# Reading the interface between a minibinder and a glutathione transferase

The starting design was a three-helix minibinder set against a glutathione transferase from Panagrolaimidae. All structures and binding outcomes here were computed, and none was tested by experiment.

Target sequence: MGYKLYYFDVRYFAETARILFHAAGQDFEDITWSMAEWEEWKKKSPTGKAPWLEVDGHVISESAAIYRFLGNRFGFSGKDEYERAIVDTVTDVIKDVRSQARPYLVVRGGFTTGDKAKLEKESFWPAMESGFPYIKKILDESKSGFVAPSGLTWGDLWIVENIIMYRDLFREFSTRYTWVDDYVNRVHSDPRIKDFVESRKHYRISYVNGPVREI

Starting binder: MKKKRPVNLDEFIDFLESSGKSDEVIERMGNAFIFFPMLQADDDFDDDSPENKQIKKTQKELIELMKELEKEQ

A model of the two together, with the target as the first chain:
Amino acid sequence: MGYKLYYFDVRYFAETARILFHAAGQDFEDITWSMAEWEEWKKKSPTGKAPWLEVDGHVISESAAIYRFLGNRFGFSGKDEYERAIVDTVTDVIKDVRSQARPYLVVRGGFTTGDKAKLEKESFWPAMESGFPYIKKILDESKSGFVAPSGLTWGDLWIVENIIMYRDLFREFSTRYTWVDDYVNRVHSDPRIKDFVESRKHYRISYVNGPVREI
Amino acid sequence: MKKKRPVNLDEFIDFLESSGKSDEVIERMGNAFIFFPMLQADDDFDDDSPENKQIKKTQKELIELMKELEKEQ
């Protein structure tokens, strides 16, 4: 009983870990802070970034490493080494997609200047096309409704967090990738996590809702 | 405990409006608020590039506005 998860008071990079703790029935300390507090918490971070996990006197940094550690410990990593490789594959694909989309994301977020329309066309949508059709292929081949044939893994939890993020940015995301809404619903309806996911709806700080505030 | 629910986008926008910020600032900081979590965690920034210096400057601006909001609560 020595789990401390450290992240901002939003979902995204910590949410997969939070879901894994709840799915396992494992108590943990969810240590969160607001953006206003980041300068102080950054000093405490092993890498100067978040999230990180303290467990049994060890510190694990990097979000995917945390998910993999918890997935292995709680039985959400697939049934064998081949399914663990599938989970690693989709995780690496998601990371590559995000890296390719990053030039658009920093300009769209107002963090730097640039041609939004050009970067959407040349960075964002090519990034989506580089990964999401392949994830769909993996889902179809698995025949389980999840990326692993044996069932739900931390890979699915992470993919759907990213899908939610991208469809919040672009309404047309779900019309372009028509399978994503059903997949999100399937993953989030799992009896081990459903109640937790429903309880988290008020944490919408990472995700824009409603047309009034579209930018 | 002192922990409160997270500030949401609507509350942040309302704060900026009530503080008399220009439409340009509201749009830019609203976007920064939305995208900040996506750009913080596992991303590495090259600290030396002019682009990354600008990104850090914008992050600092956002953080200071959030500090101001929280003082009023």

Binder helix 2 laid F35, M38 and L39 against a largely nonpolar surface that included target Y12, L105, V106, F111, M165 and L169. In the following loop, binder D43 paired with target R98 and R102. Helix 3 ran from target F111 and T112 to M35 and E39, while helix 1 reached target R213.

## Mutant 1: F35N, F36L, Q40E, L62F

Binder F35 lay against target L105, R108, G109 and L169, F36 against target F8, M35 and F111, Q40 against target F8 and W38, and L62 against target M35. For binding, these mutations were predicted to be strongly detrimental.

The binder shifted. Its N35 hydrogen-bonded to target R204, L36 kept only target F111, E40 approached the like-charged target E39, and F62 had no steady partner. Lost nonpolar packing and charge repulsion may both have contributed.

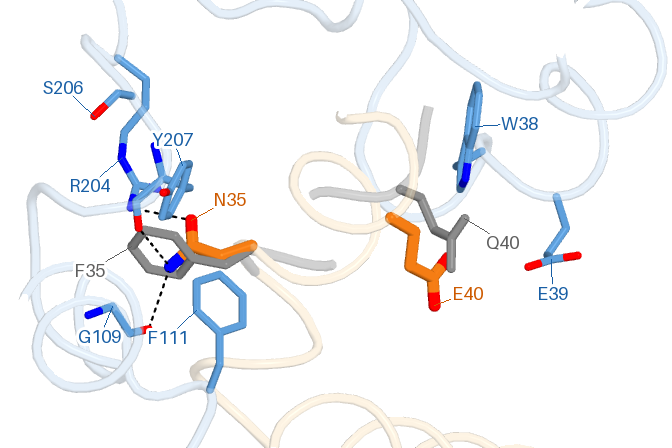
F35N and Q40E near target E39, F111 and R204, with the old binder laid onto the new pose (old side chains gray, new orange, target blue). In every panel, a dashed line is a polar contact in that particular model; a bond that most other predictions lack is treated as absent in the text.

## Mutant 2: P6H, I13D, E27V, Q54W

The original residues touched target D9, R213, I215 and T112, respectively. Relative to the best design so far, still the start, the modelled mutations seemed to strongly disfavor complex formation.

Binder H6 gained a hydrogen bond to target D9, but D13 and V27 lost their partners and W54 only grazed the target. One new bond apparently could not offset these losses.

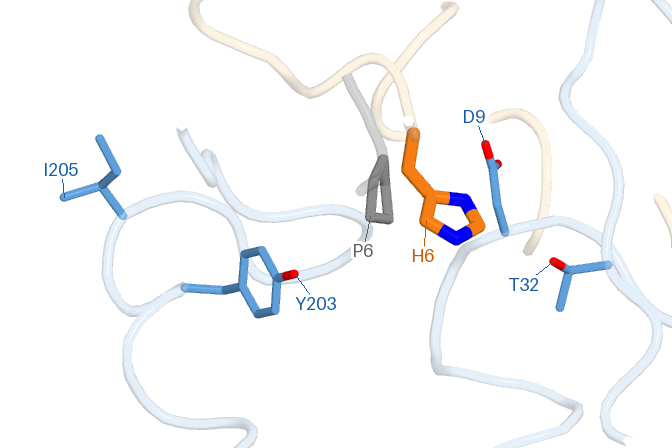
P6H with target D9, T32, Y203 and I205.

## Mutant 3: L39Q, A41R

Binder L39 rested on target V106 and F111, and A41 on target F13. The mutant was predicted to stick worse than the best design so far.

Binder Q39 lost target V106, and R41 sat near target R98 and R102. An amide probably suited the nonpolar patch poorly, and the arginines may have repelled one another.

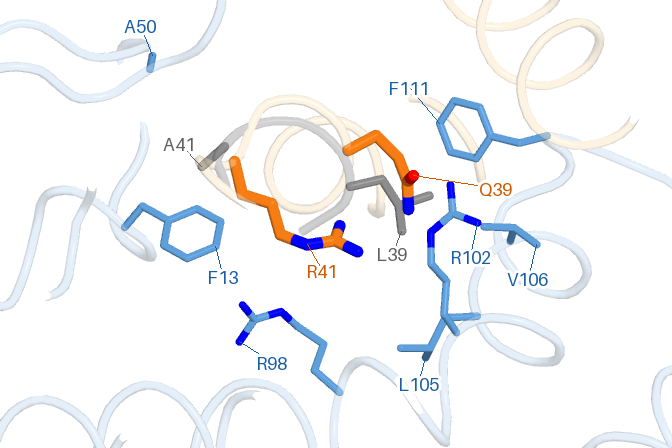
A41R and L39Q with target F13, R98, R102, V106 and F111.

## Mutant 4: I13A, R28M, F33H, I55F

Binder I13, R28 and F33 touched target R213, G110 and M35, respectively, and I55 met target V106 and F111. With these mutations, the binder was expected to bind much less strongly.

Binder F55 kept its partners, but the pose moved: A13 met target Y207, H33 met target D9, and M28 had no steady contact. The loss of hydrogen bonds to target R108 and G109 was a plausible cost.

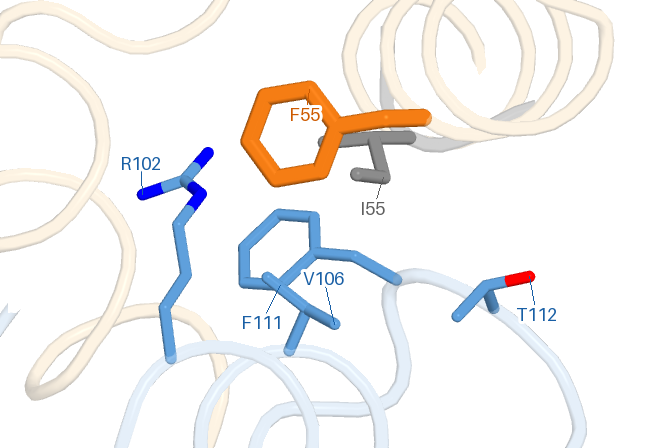
I55F with target V106, F111 and T112.

## Mutant 5: D14E, R28F

Binder D14 had no steady target partner, while R28 leaned on target G110. In the presence of these mutations, predicted binding appeared greatly diminished.

Binder F28 still touched target G110, although N31 lost its hydrogen bond to target R108. The contacts hardly explained so large a drop.

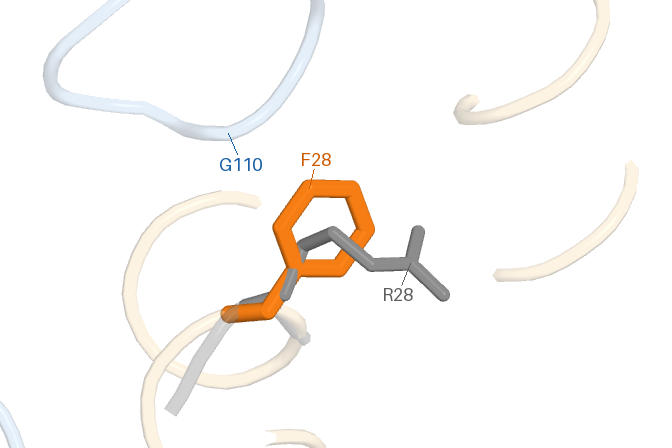
R28F beside target G110.

## Mutant 6: A32V, F36Q, M38L, L39V

Binder A32 shared a backbone hydrogen bond with target G109 and touched target F111. Binder F36 covered target F8, M35 and F111, M38 met target Y12 and M165, and L39 met target V106 and F111. Checked in silico, the set looked like an upgrade and became the best design so far.

Binder V32 added target G110, L38 added target L105, and the V39 backbone bonded to target R102, while Q36 gave up target F8. Compact branched side chains may have seated helix 2 better, though no single mutation could be credited. All four were carried forward.

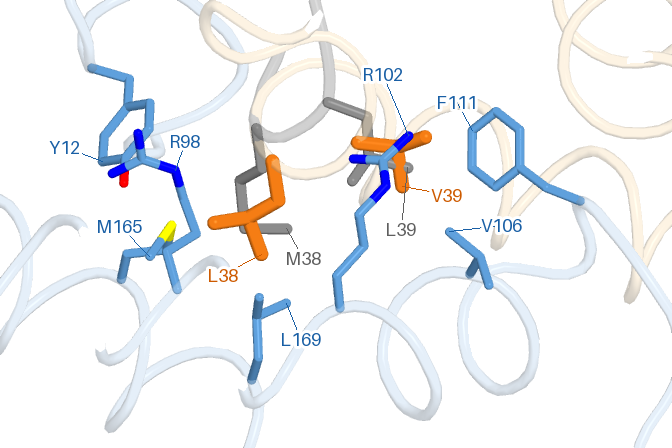
M38L and L39V with target Y12, R102, V106, F111 and M165.

## Mutant 7: R28W, I34E, F35W, P37K

Binder R28 hydrogen-bonded to the target G110 backbone, and the I34 backbone to target Y207. Binder F35 sat by target L105 and L169, and P37 on target V10. The computed effect on binding was strongly detrimental.

The binder adopted a different pose, with E34 on target M35, W35 on target F111, Y207 and G210, and little or no contact from W28 and K37. The added bulk and charge probably did not fit the original site.

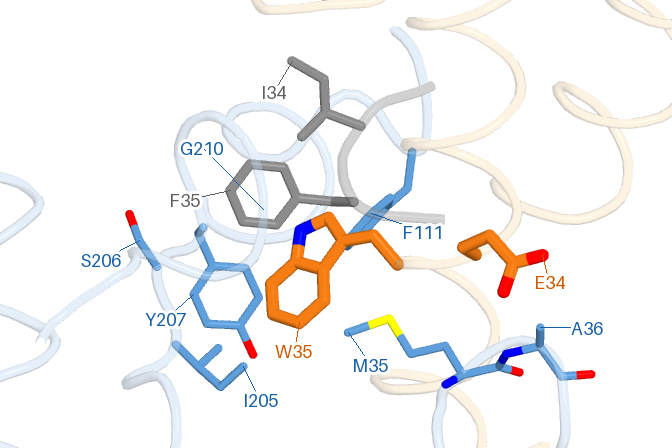
F35W and I34E near target M35, F111 and Y207, with the old binder laid onto the new pose.

## Mutant 8: R28K, D44Y

Binder R28 bonded to target G110, and D44 brushed target K49. Relative to the best design so far, the pair seemed to leave predicted complex formation unaffected, and it was not kept.

Binder K28 touched target G110 without the hydrogen bond, and Y44 lay against target R102. The changes may have cancelled, or both mattered little.

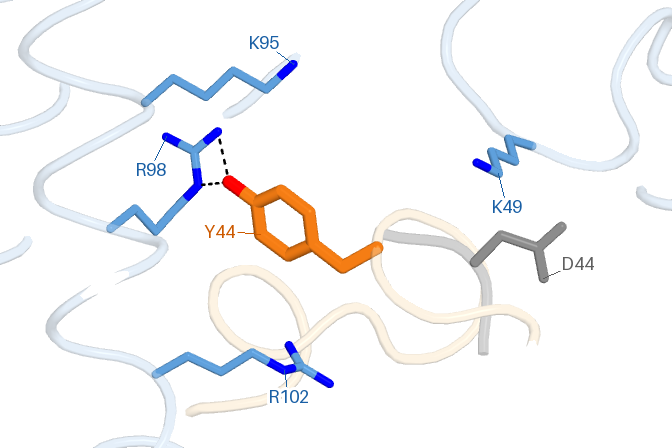
D44Y with target K49, R98 and R102.

## Mutant 9: E17K, F45E

Binder E17 made no steady target contact, and F45 only grazed target R102. The mutant was predicted to stick better than the best design so far, and both mutations were carried forward.

Binder E45 formed a salt bridge with target K42, while D42 left the like-charged target E62 and settled against target R98 and R102. An acidic loop plausibly suited this basic patch. Binder K17 had no steady partner, but its effect was not isolated.

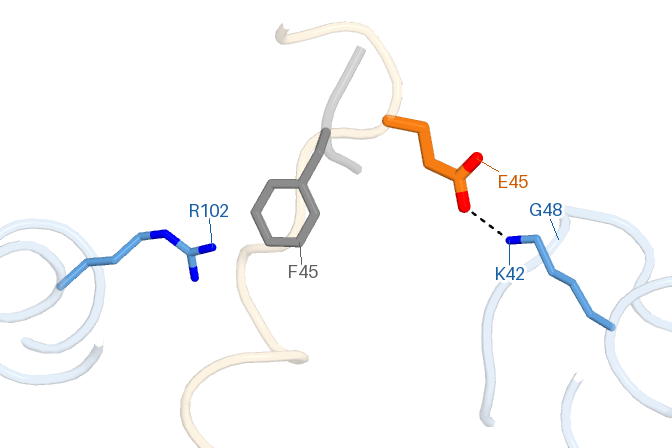
F45E with target K42, G48 and R102.

## Mutant 10: P6A, Q36F, L38I, E64P

Binder P6 touched target D9, Q36 met target M35 and F111, L38 reached target Y12, R98, L105 and M165, and E64 lay near target E39. So mutated, the binder was expected to bind less strongly.

Binder A6 kept its contact, F36 traded target F111 for F8 and W38, and I38 lost target R98 and L105. Binder P64 removed a like-charge pairing, but proline may have strained helix 3.

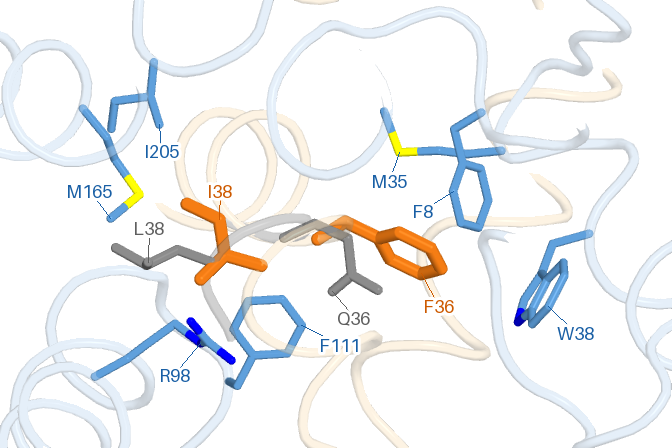
L38I and Q36F with target F8, M35, W38, R98 and M165.

## Mutant 11: L9H, F35Y, E51D, E70L

Binder F35 nestled among target L105, R108, G109, L169 and F170, and E70 hydrogen-bonded to target S34. Binder L9 and E51 made little or no contact. With these mutations present, modelled binding appeared sharply diminished.

The pose shifted, binder Y35 kept only target G109 and L169, and L70 lost the hydrogen bond; H9 and D51 stayed peripheral. The largely nonpolar pocket may not have accommodated tyrosine's hydroxyl.

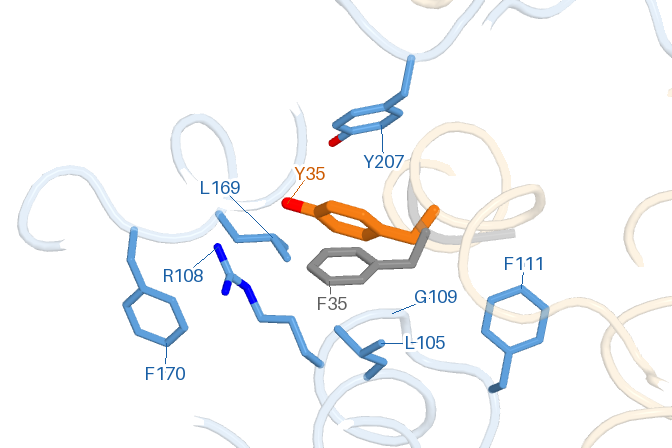
F35Y with target L105, G109, L169 and F170.

## Mutant 12: F15A, Q36F

Binder F15 had no steady target partner, and Q36 touched target M35 and F111. In silico, the pair looked like a large downgrade.

Binder F36 exchanged target F111 for F8, and V39 lost its backbone bond to target R102. Both mutants restoring F36 fared worse, hinting that glutamine suited this position, although F15A might also have loosened the binder's own core.

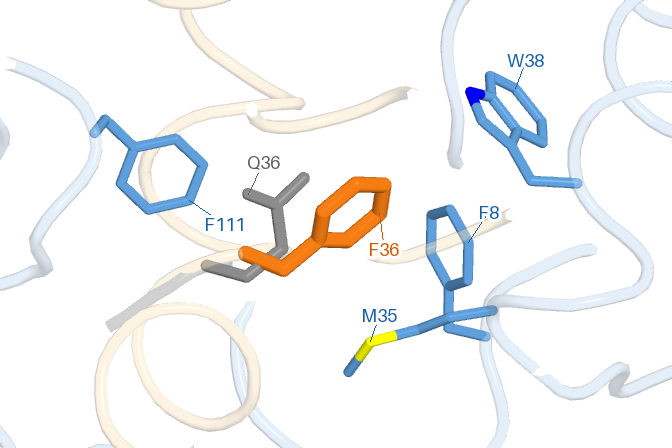
Q36F with target F8, M35, W38 and F111.

## Mutant 13: I13F, N31H

Binder I13 by now lacked a steady contact, and N31 touched target G109. For binding, the pair was predicted to be detrimental.

Binder F13 reached target R213, and H31 added target I215. These gains did not explain the result: touching more of the target need not help.

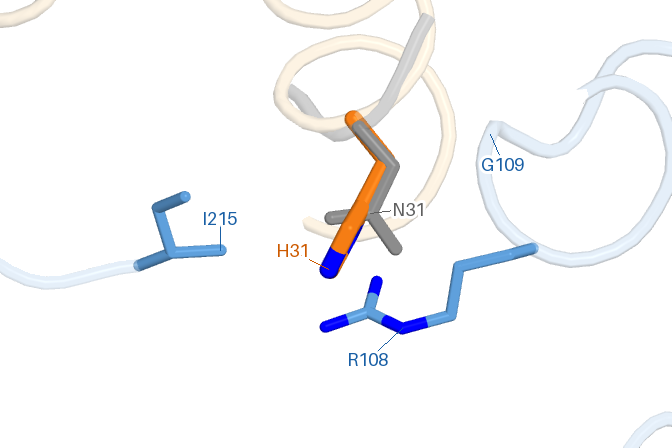
N31H with target R108, G109 and I215.

## Mutant 14: L9I, Q40M, A41Y, E51L

Binder Q40 touched target F8, and A41 target F13 and R98, while L9 and E51 were peripheral. Relative to the best design so far, the modelled set seemed to disfavor complex formation.

Binder M40 added target M35 and L51 settled on target T112, but Y41 merely brushed target K49, and D42 lost its packing against target R98 and R102. Together with A41R, this suggested limited room at position 41.

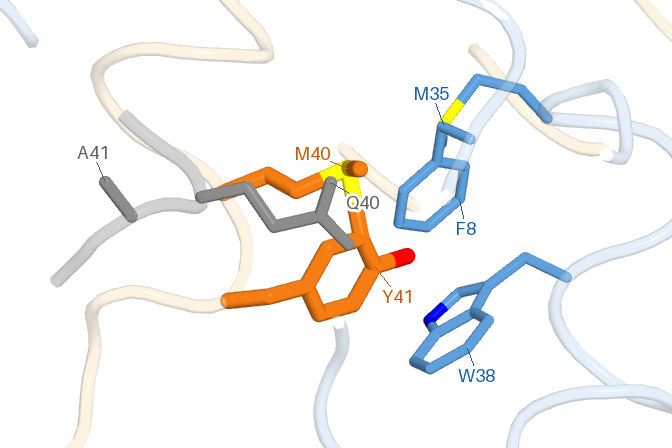
A41Y and Q40M with target F8, M35 and W38, the old binder laid onto the new pose.

## Mutant 15: D42F, L62D

Binder D42 formed a salt bridge with target R98, and L62 rested on target M35. The mutant was predicted to stick far worse than the best design so far.

The binder moved, placing F42 on target R102, L105 and V106, while D62 only skimmed target F111. Removing a paired charge and placing another on a nonpolar contact were both likely costs.

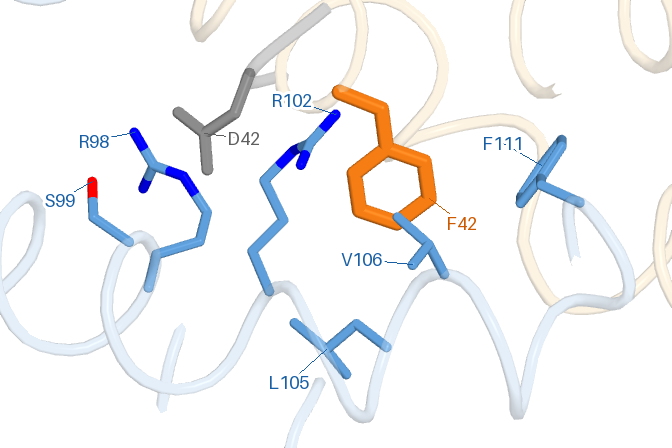
D42F with target R98, R102, L105 and V106.

## Mutant 16: I55L, K67I

Binder I55 sat on target V106 and F111, while K67 touched target A36 and paired with target E39. With these changes, the binder was expected to bind less strongly.

Binder L55 made only glancing contacts. Binder I67 kept target A36, but the salt bridges from positions 60 and 67 to target E39 both vanished. Side-chain shape and charge pairing may each have mattered.

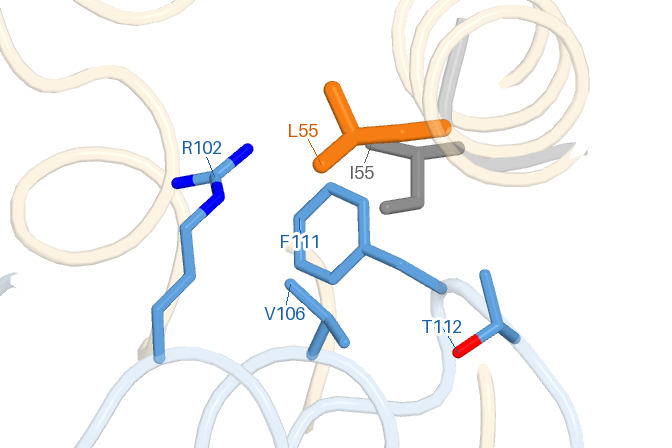
I55L with target R102, V106, F111 and T112.

## Mutant 17: D10N, V32I

Binder D10 grazed target R213, and V32 bonded to the target G109 backbone while touching target G110 and F111. In the presence of this pair, computed binding appeared greatly diminished.

Binder I32 kept those contacts and N10 had no steady partner. Elsewhere, binder R28 lost its bond to target G110, and L38 and A41 lost target R98. The extra carbon may have nudged helix 2, but the size of the drop remained unexplained.

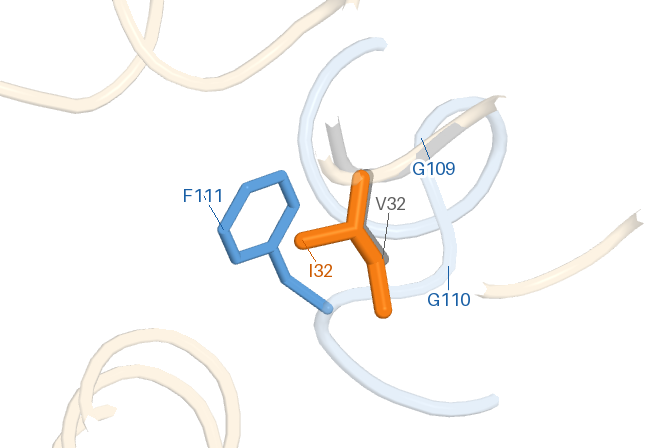
V32I with target G109, G110 and F111.

## The resulting design

Mutant 9 was the overall best, carrying E17K, A32V, F36Q, M38L, L39V and F45E. It was predicted to bind far better than the start, with a confidently modelled interface.

Final binder: MKKKRPVNLDEFIDFLKSSGKSDEVIERMGNVFIFQPLVQADDDEDDDSPENKQIKKTQKELIELMKELEKEQ

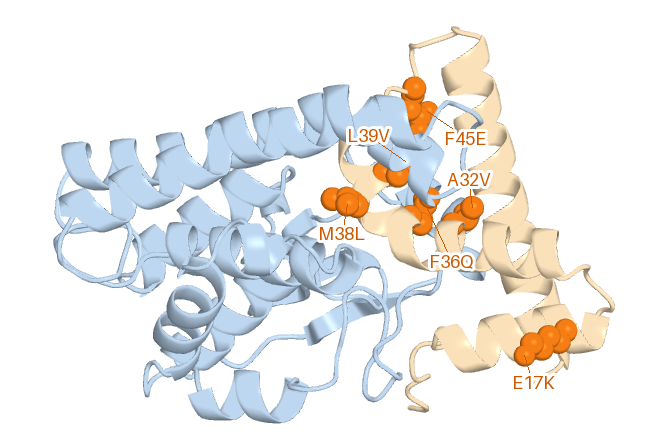
The final complex, with the target pale blue, the binder pale orange and side chains that differ from the start as orange spheres.

## What this target wants

The predictions favored a snug nonpolar face on binder helix 2: valine at 32 against target G109 to F111, phenylalanine at 35 by target L105, L169 and F170, leucine at 38 by target Y12 and M165, and valine at 39 by target V106. Glutamine at 36 and a small residue at 41 accompanied these. They also favored acidic residues at binder 42, 43 and 45, facing target R98, R102 and K42. On helix 3, the preferred design kept I55 and L62 on target F111 and M35, with lysines at 60 and 67 beside target E39.

The predictions argued against polar or larger residues at binder 35, bulk at 41, an acid at 62, lost salt bridges and even the conservative swaps V32I, L38I and I55L. Because every mutant combined mutations, these single-position preferences remain inferences.